Side-chain edits at a nanobody interface with a sulfurtransferase

The site on this sulfurtransferase from Thermodesulfobacteriota posed a problem of mixed chemistry. Its helices and loops placed aliphatic and aromatic side chains among basic residues and exposed backbone groups, so a binder had to cover nonpolar surface while accommodating polar groups close by.

The target sequence was: MISHYLELNGKRYLLSDNYQLLDLTSWDFQIRDYIARQLNLKLSDDHVKVIELIRRSYEQREKHPFVRVVTADMAREMGPEKGTMRYFYGLFPKGIHQAFQLAGLPMQGFCF

The starting binder, a nanobody (VHH), was: EVQLVESGGGLVQAGGSLRLSCVASGIDVEDHPLAWYRQPPGNERDWVATIFDDFTIYADSVKGRFTVSRDNAKNTLYLQMNSLEPEDTATYYCWDEDTGIWGQGTLVTVSS

In silico complex, binder last:
Amino acid sequence: MISHYLELNGKRYLLSDNYQLLDLTSWDFQIRDYIARQLNLKLSDDHVKVIELIRRSYEQREKHPFVRVVTADMAREMGPEKGTMRYFYGLFPKGIHQAFQLAGLPMQGFCF
Amino acid sequence: EVQLVESGGGLVQAGGSLRLSCVASGIDVEDHPLAWYRQPPGNERDWVATIFDDFTIYADSVKGRFTVSRDNAKNTLYLQMNSLEPEDTATYYCWDEDTGIWGQGTLVTVSS
Repeated sequence: MISHYLELNGKRYLLSDNYQLLDLTSWDFQIRDYIARQLNLKLSDDHVKVIELIRRSYEQREKHPFVRVVTADMAREMGPEKGTMRYFYGLFPKGIHQAFQLAGLPMQGFCF
Repeated sequence: EVQLVESGGGLVQAGGSLRLSCVASGIDVEDHPLAWYRQPPGNERDWVATIFDDFTIYADSVKGRFTVSRDNAKNTLYLQMNSLEPEDTATYYCWDEDTGIWGQGTLVTVSS
């Protein structure tokens, strides 16, 4: 795996060449938005809410949330009409690992 | 213990077809959101398709060429890949979104 530092507004981030954040404790809105641009995904308010739900779930459980956990949290915080797999994949068309990457989490089953 | 075992990969010429299988144990394929991912050489895993109940969704790069399906009696998930291109060369993984378990992968090589 090849890695490099990126500097945004005086803060350094360690990234893989596929734009995976390698130190999840450095995650913030700056690196989130940078990664989204590299992935050609325009983040709406709902994208941001779901990314934050995923990060909170990960911090509480010390593991990646299942998709049904994420959609249940979406239903609770964003309303039942948005707490569906159809809505989730509308936001993240490349799947839950796209959302994990934007949340600064490693791909499930791999530790970096 | 949940296990997913992929098979059906191989070498195929561009324009050809392959069908991949993912045999599940420890879960019922009809009850879980299941997905296919692929990892091109030297790259990260990319989402390909998801199936849950009557819901199916495909990445834009494979839409119209790939079809996901399942046989509940055999507890097996399928990926029918048609009109294969060299860019489809990858290790293909099946993934259970509810448990986070990956299969071992099956290699597909598409030659020009």

Residues were numbered sequentially along each chain, without an antibody numbering scheme. All structures and effects reported here came from computation rather than measurement, and real binding may differ. Each design was compared with the parent sequence, meaning the best one found up to that point.

The edit T50W, in CDR2, reduced predicted binding. The original threonine had rested against Y89, on a target helix, whereas the tryptophan variant could not be placed with confidence. The indole was probably too large for the space beside that ring.

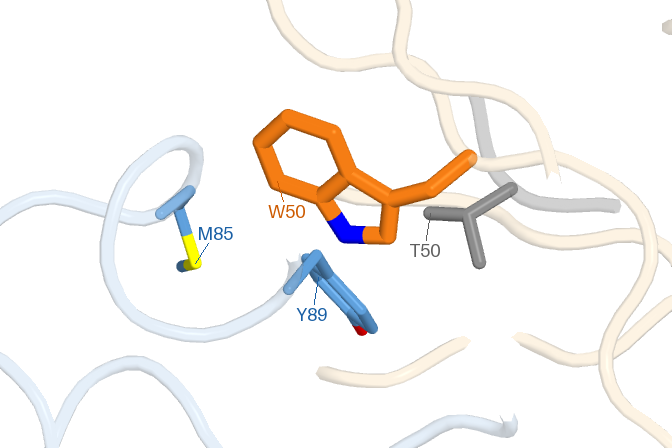
T50W is shown near target M85 and Y89, with the old side chain in gray, the new one in orange and target residues in blue. Only one of the repeated predictions is pictured each time, with dashes for its possible hydrogen bonds; the text counts only contacts that most of the models share.

P33Q, in CDR1, also had a negative predicted effect. The proline had contacted target M85, and no reliable binding geometry emerged with glutamine. A flexible, polar side chain may have been a poor substitute for a compact ring that both restrained the loop and offered nonpolar surface.

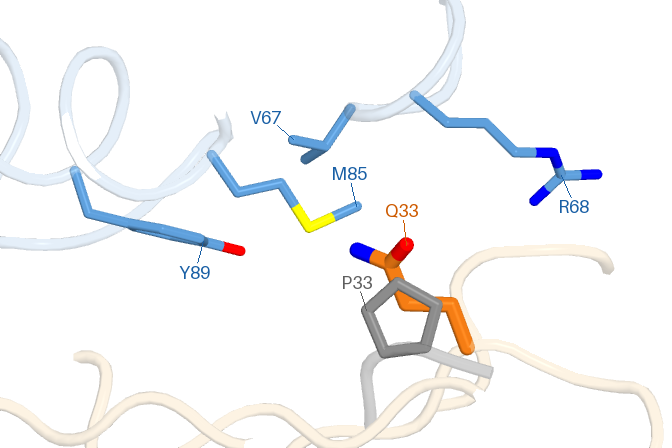
P33Q is shown with target V67, R68, M85 and Y89.

P33W underperformed in silico as well. The proline contact with target M85 again gave way to an uncertain complex. Since a large hydrophobic residue fared poorly, as a polar one had, the size or backbone constraint of proline seemed to matter more than hydrophobicity alone.

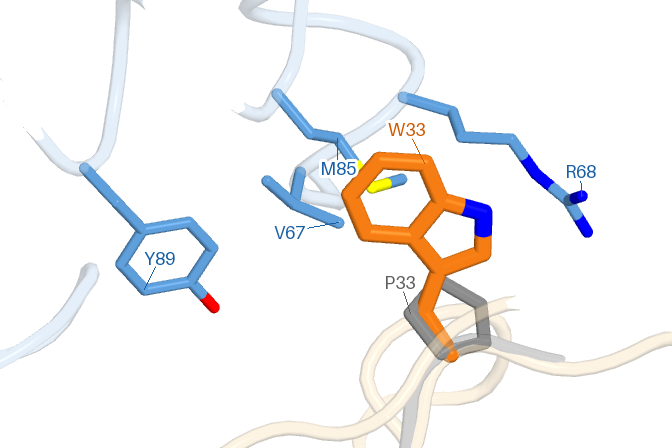
P33W, laid onto the parent's pose, is shown with target V67, R68, M85 and Y89.

With T50S, predicted binding was essentially unchanged. Serine made no persistent contact in place of the one between threonine and target Y89, and binder W102 lost its contact with target M107. The threonine methyl group apparently contributed little here, and the parent sequence was retained.

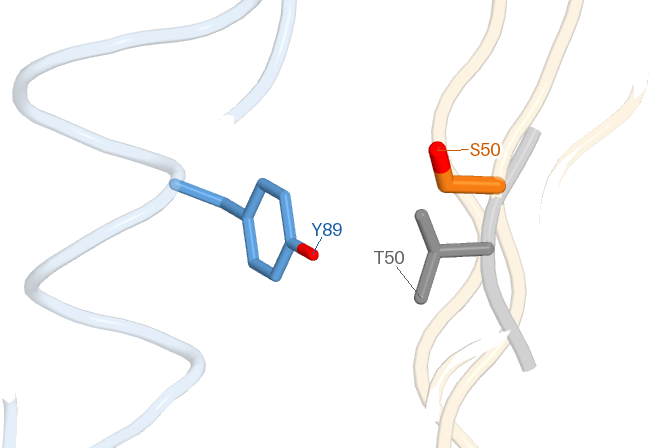
T50S is shown beside target Y89.

E97P, in CDR3, reduced predicted binding. The glutamate had lain against target V67 and formed a hydrogen bond with target Y89, but the proline variant had no well-defined placement. Proline removed the carboxylate and the backbone NH while restricting the loop, and any of these changes could have been responsible.

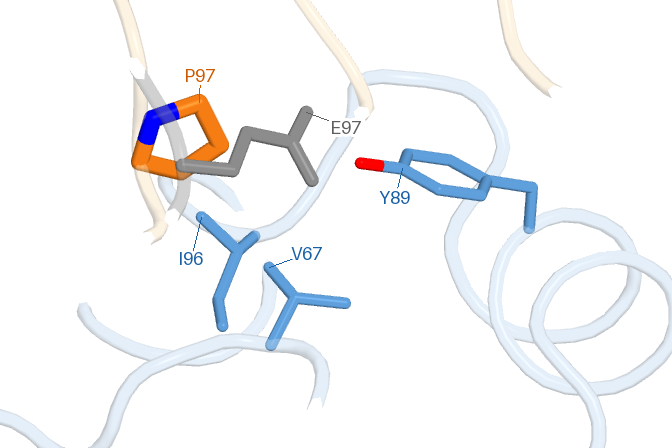
E97P is shown with target V67, Y89 and I96.

D98Y, in CDR3, greatly improved predicted binding. The aspartate had contacted target R68 and formed a salt bridge with it. Tyrosine gave up that charge pair but lay against target V67, R68 and M85, and its backbone formed a hydrogen bond with the backbone of R68. The binder also shifted: its P33 reached target Y89, its R45 reached C111 and its W47 reached H97, while its E44, W47 and T50 left target N18, P93 and Y89, respectively. An aromatic ring plausibly suited the valine, methionine and arginine stem, although the gain could also have come from the new seating. This design became the parent sequence.

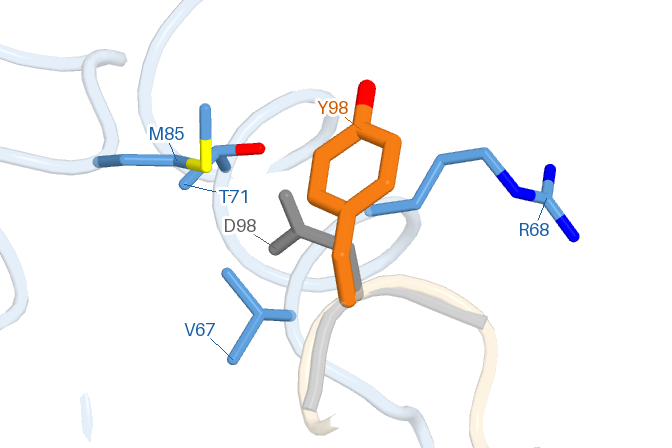
D98Y is shown with target V67, R68, T71 and M85, with the old binder laid onto the new pose.

The predicted effect of F52L+Y98L was strongly negative. The binder adopted a different pose, in which its CDR2 residue 52 contacted target R68 and M85 instead of M85 and Y89. Binder L98 met target F66 and kept none of the tyrosine's contacts. Leucine may have lacked the broad face of the rings it replaced, but the loss could not be assigned to either edit alone.

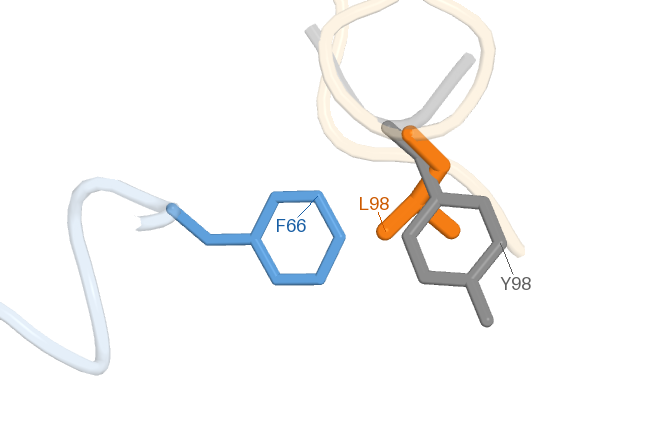
Y98L is shown with target F66, with the old binder laid onto the new pose.

P33V+I57V underperformed by a wide margin in silico. Binder V33 only grazed target V67, where proline had contacted M85 and Y89, and CDR2 residue 57 moved from target K94 to Y89. In the shifted pose, binder F52 lost target Y89, and new contacts, including a salt bridge from binder D46 to target K94, did not compensate. The result fitted a need for proline at position 33, although the second edit may have contributed.

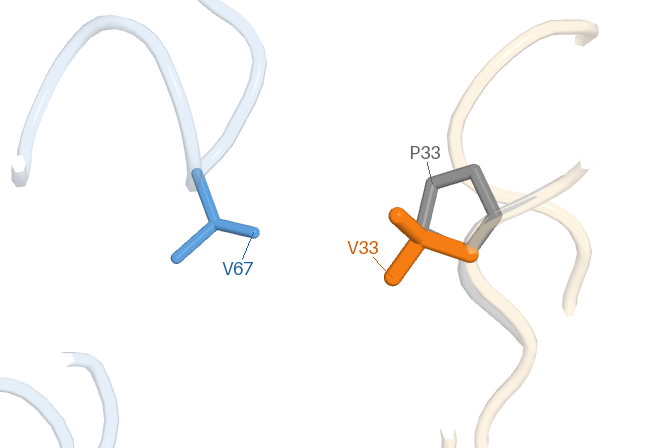
P33V is shown with target V67, with the old binder laid onto the new pose.

Predicted binding was improved by F55W+E97D. In CDR2, the phenylalanine had contacted target R86, whereas tryptophan lay against Y89. Binder D97 preserved the glutamate's hydrogen bonds to target Y89 and to the backbones of V67 and I96, and added close contact with V67 and G95. In the framework, Y37 gained target M107 and E44 gained target M1 and S16, while a few other contacts lapsed. The shorter acid may have fitted more snugly and the indole may have covered the tyrosine well, but their contributions were not separated. Both edits were carried into the new parent sequence.

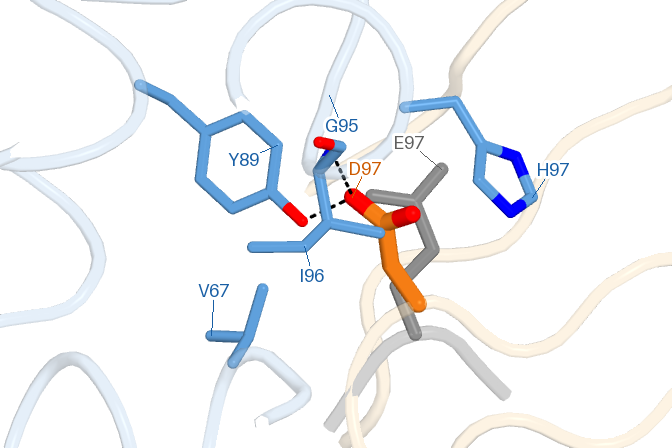
E97D is shown with target V67, Y89, G95, I96 and H97.

D97L sharply reduced predicted binding. The aspartate's network with target V67, Y89, G95 and I96 was replaced by a complex that could not be modelled confidently. Leucine has a similar branched shape but no side-chain hydrogen-bond acceptor, which suggested that this position needed polar chemistry despite its hydrophobic neighbours.

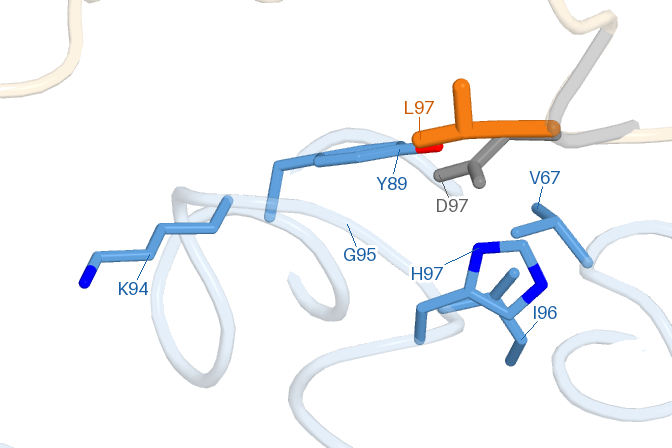
D97L, laid onto the parent's pose, is shown with target V67, Y89, K94, G95, I96 and H97.

The predicted effect of W95L, in CDR3, was neutral. Tryptophan had contacted target F66, I96, H97 and Q108, while leucine merely brushed H97. Hydrogen bonds from binder Y37 to target H97 and from binder E44 to target N18 disappeared, and binder F52 gained target R86. The contacts did not explain why so much loss was tolerated. The parent sequence kept its tryptophan.

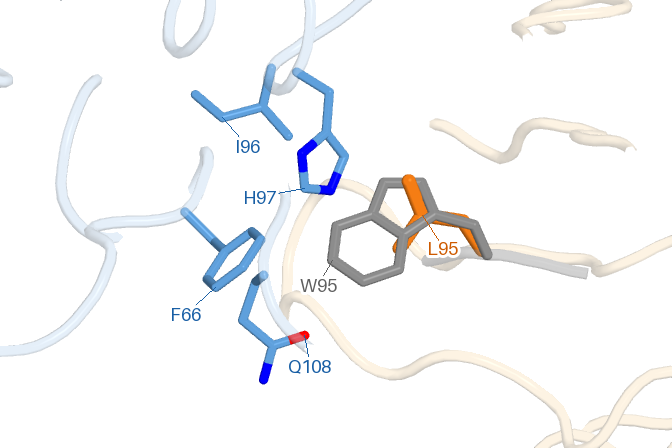
W95L is shown with target F66, I96, H97 and Q108.

T50D had a strongly negative predicted effect. In this parent, the threonine formed a hydrogen bond to the backbone of target K94, and the aspartate variant yielded no dependable pose. A carboxylate cannot ordinarily donate a hydrogen bond and is costly to bury. Together with the tolerated serine and the unfavorable tryptophan, this pointed to a preference for a small, neutral hydroxyl residue.

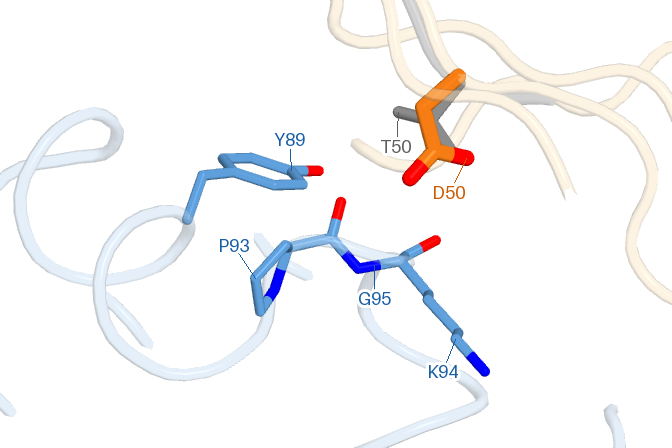
T50D, laid onto the parent's pose, is shown with target Y89, P93, K94 and G95.

With P33N+W55F, predicted binding fell substantially. Binder P33 had contacted target M85 and Y89, and binder W55 had also contacted Y89, but the variant's position on the target was unresolved. Phenylalanine at 55 had been compatible with earlier parents, so losing the proline was the likelier cause, although this design did not isolate it.

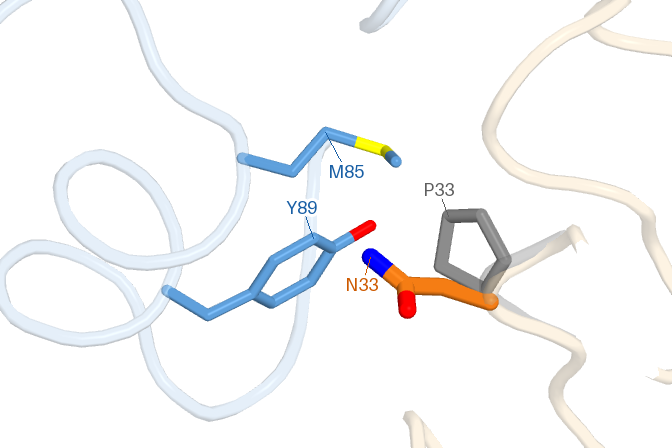
P33N, laid onto the parent's pose, is shown with target M85 and Y89.

T50V+D97N markedly underperformed in silico. No trustworthy pose was obtained, so neither the link from binder T50 to target K94 nor the network around binder D97 could be traced. Both edits nearly preserved shape, but valine removed a hydroxyl, and asparagine removed a charge and exchanged an acceptor for a donor. Either change, or both, could have disrupted the hydrogen bonding.

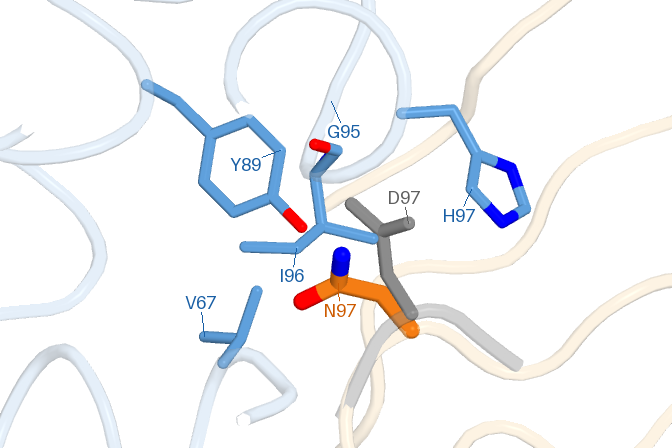
D97N, laid onto the parent's pose, is shown with target V67, Y89, G95, I96 and H97.

The reversion Y98D left predicted binding about the same. Aspartate restored the salt bridge with target R68 and still contacted V67 and R68, but lacked the tyrosine's contact with M85 and its backbone hydrogen bond. Binder D97 lost target V67 and binder W95 lost target F66, while binder W102 gained target F110. The large earlier benefit of tyrosine therefore appeared to depend on context: with W55 and D97 present in the binder, a charge pair seemed to serve equally well. Y98 stayed in the parent sequence.

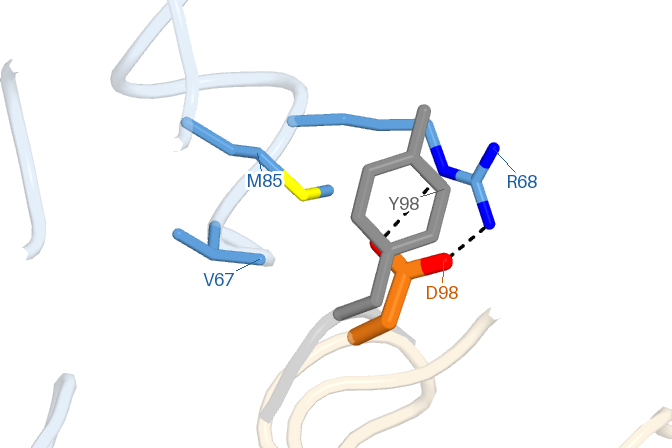
Y98D is shown with target V67, R68 and M85.

G100M, in CDR3, outperformed the parent sequence in silico. Glycine had only skimmed target F66 and Q108, whereas methionine settled against target H64, F66, F100 and Q108. Binder T50 gained close contact with target K94 and binder W102 with target F110, while binder W95 lost target F66 and I96, and binder E44 lost a hydrogen bond to target N18. The flexible, nonpolar side chain probably filled an aromatic-lined space that glycine had left vacant. This design became the parent sequence.

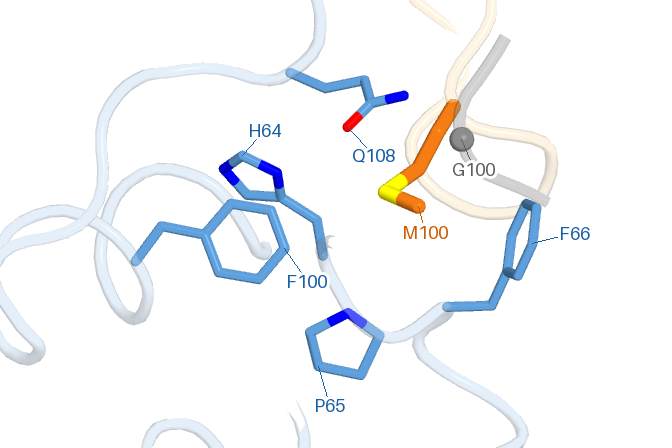
G100M is shown with target H64, P65, F66, F100 and Q108.

F52Y made no appreciable difference to predicted binding. Both rings lay against target M85 and Y89, and the added hydroxyl appeared to bring neither benefit nor penalty. Phenylalanine was retained.

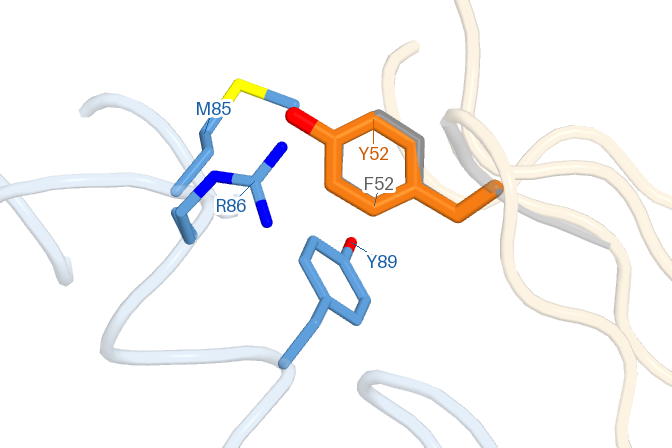
F52Y is shown with target M85, R86 and Y89.

The best design overall carried F55W+E97D+D98Y+G100M. It far outperformed the starting nanobody in silico, and its interface was modelled with confidence.

Its sequence was: EVQLVESGGGLVQAGGSLRLSCVASGIDVEDHPLAWYRQPPGNERDWVATIFDDWTIYADSVKGRFTVSRDNAKNTLYLQMNSLEPEDTATYYCWDDYTMIWGQGTLVTVSS

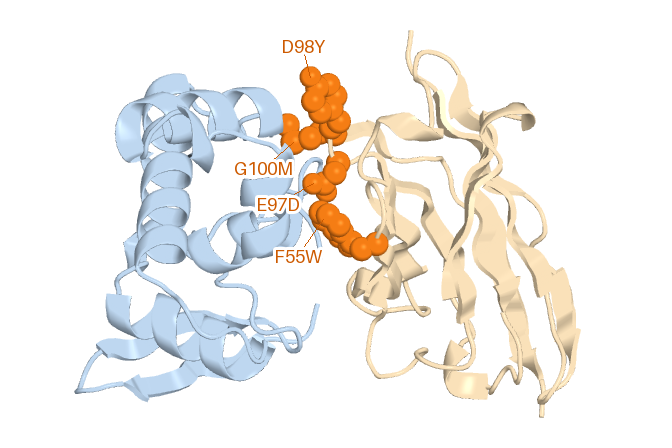
The final complex is shown with the target in pale blue, the binder in pale orange and the side chains that differ from the start as orange spheres.

The predictions favored a binder that surrounded target Y89 with both nonpolar contacts and a well-placed acceptor. Binder P33 and an aromatic residue at 52 covered target M85 and Y89, with binder W55 also against Y89. An acid at binder position 97, aspartate in the best design, bonded to target Y89 and the I96 backbone. Position 50 suited a small hydroxyl residue beside target K94. Position 98 accepted tyrosine or, in the later background, aspartate against target V67 and R68, and methionine at 100 was favored for the aromatic patch around target F66 and F100. Position 95 tolerated leucine. Binder Y37 and W102 against target H97 and M107, and salt bridges from binder D53 and D54 to target R86, also featured in the final model but were never varied.

The predictions disfavored replacing binder P33, putting tryptophan or aspartate at 50, and putting proline or leucine at 97. They also argued against the pairs F52L+Y98L and T50V+D97N, which suggested that similar size or hydrophobicity was not enough to replace aromatic faces or specific hydrogen bonds at this site.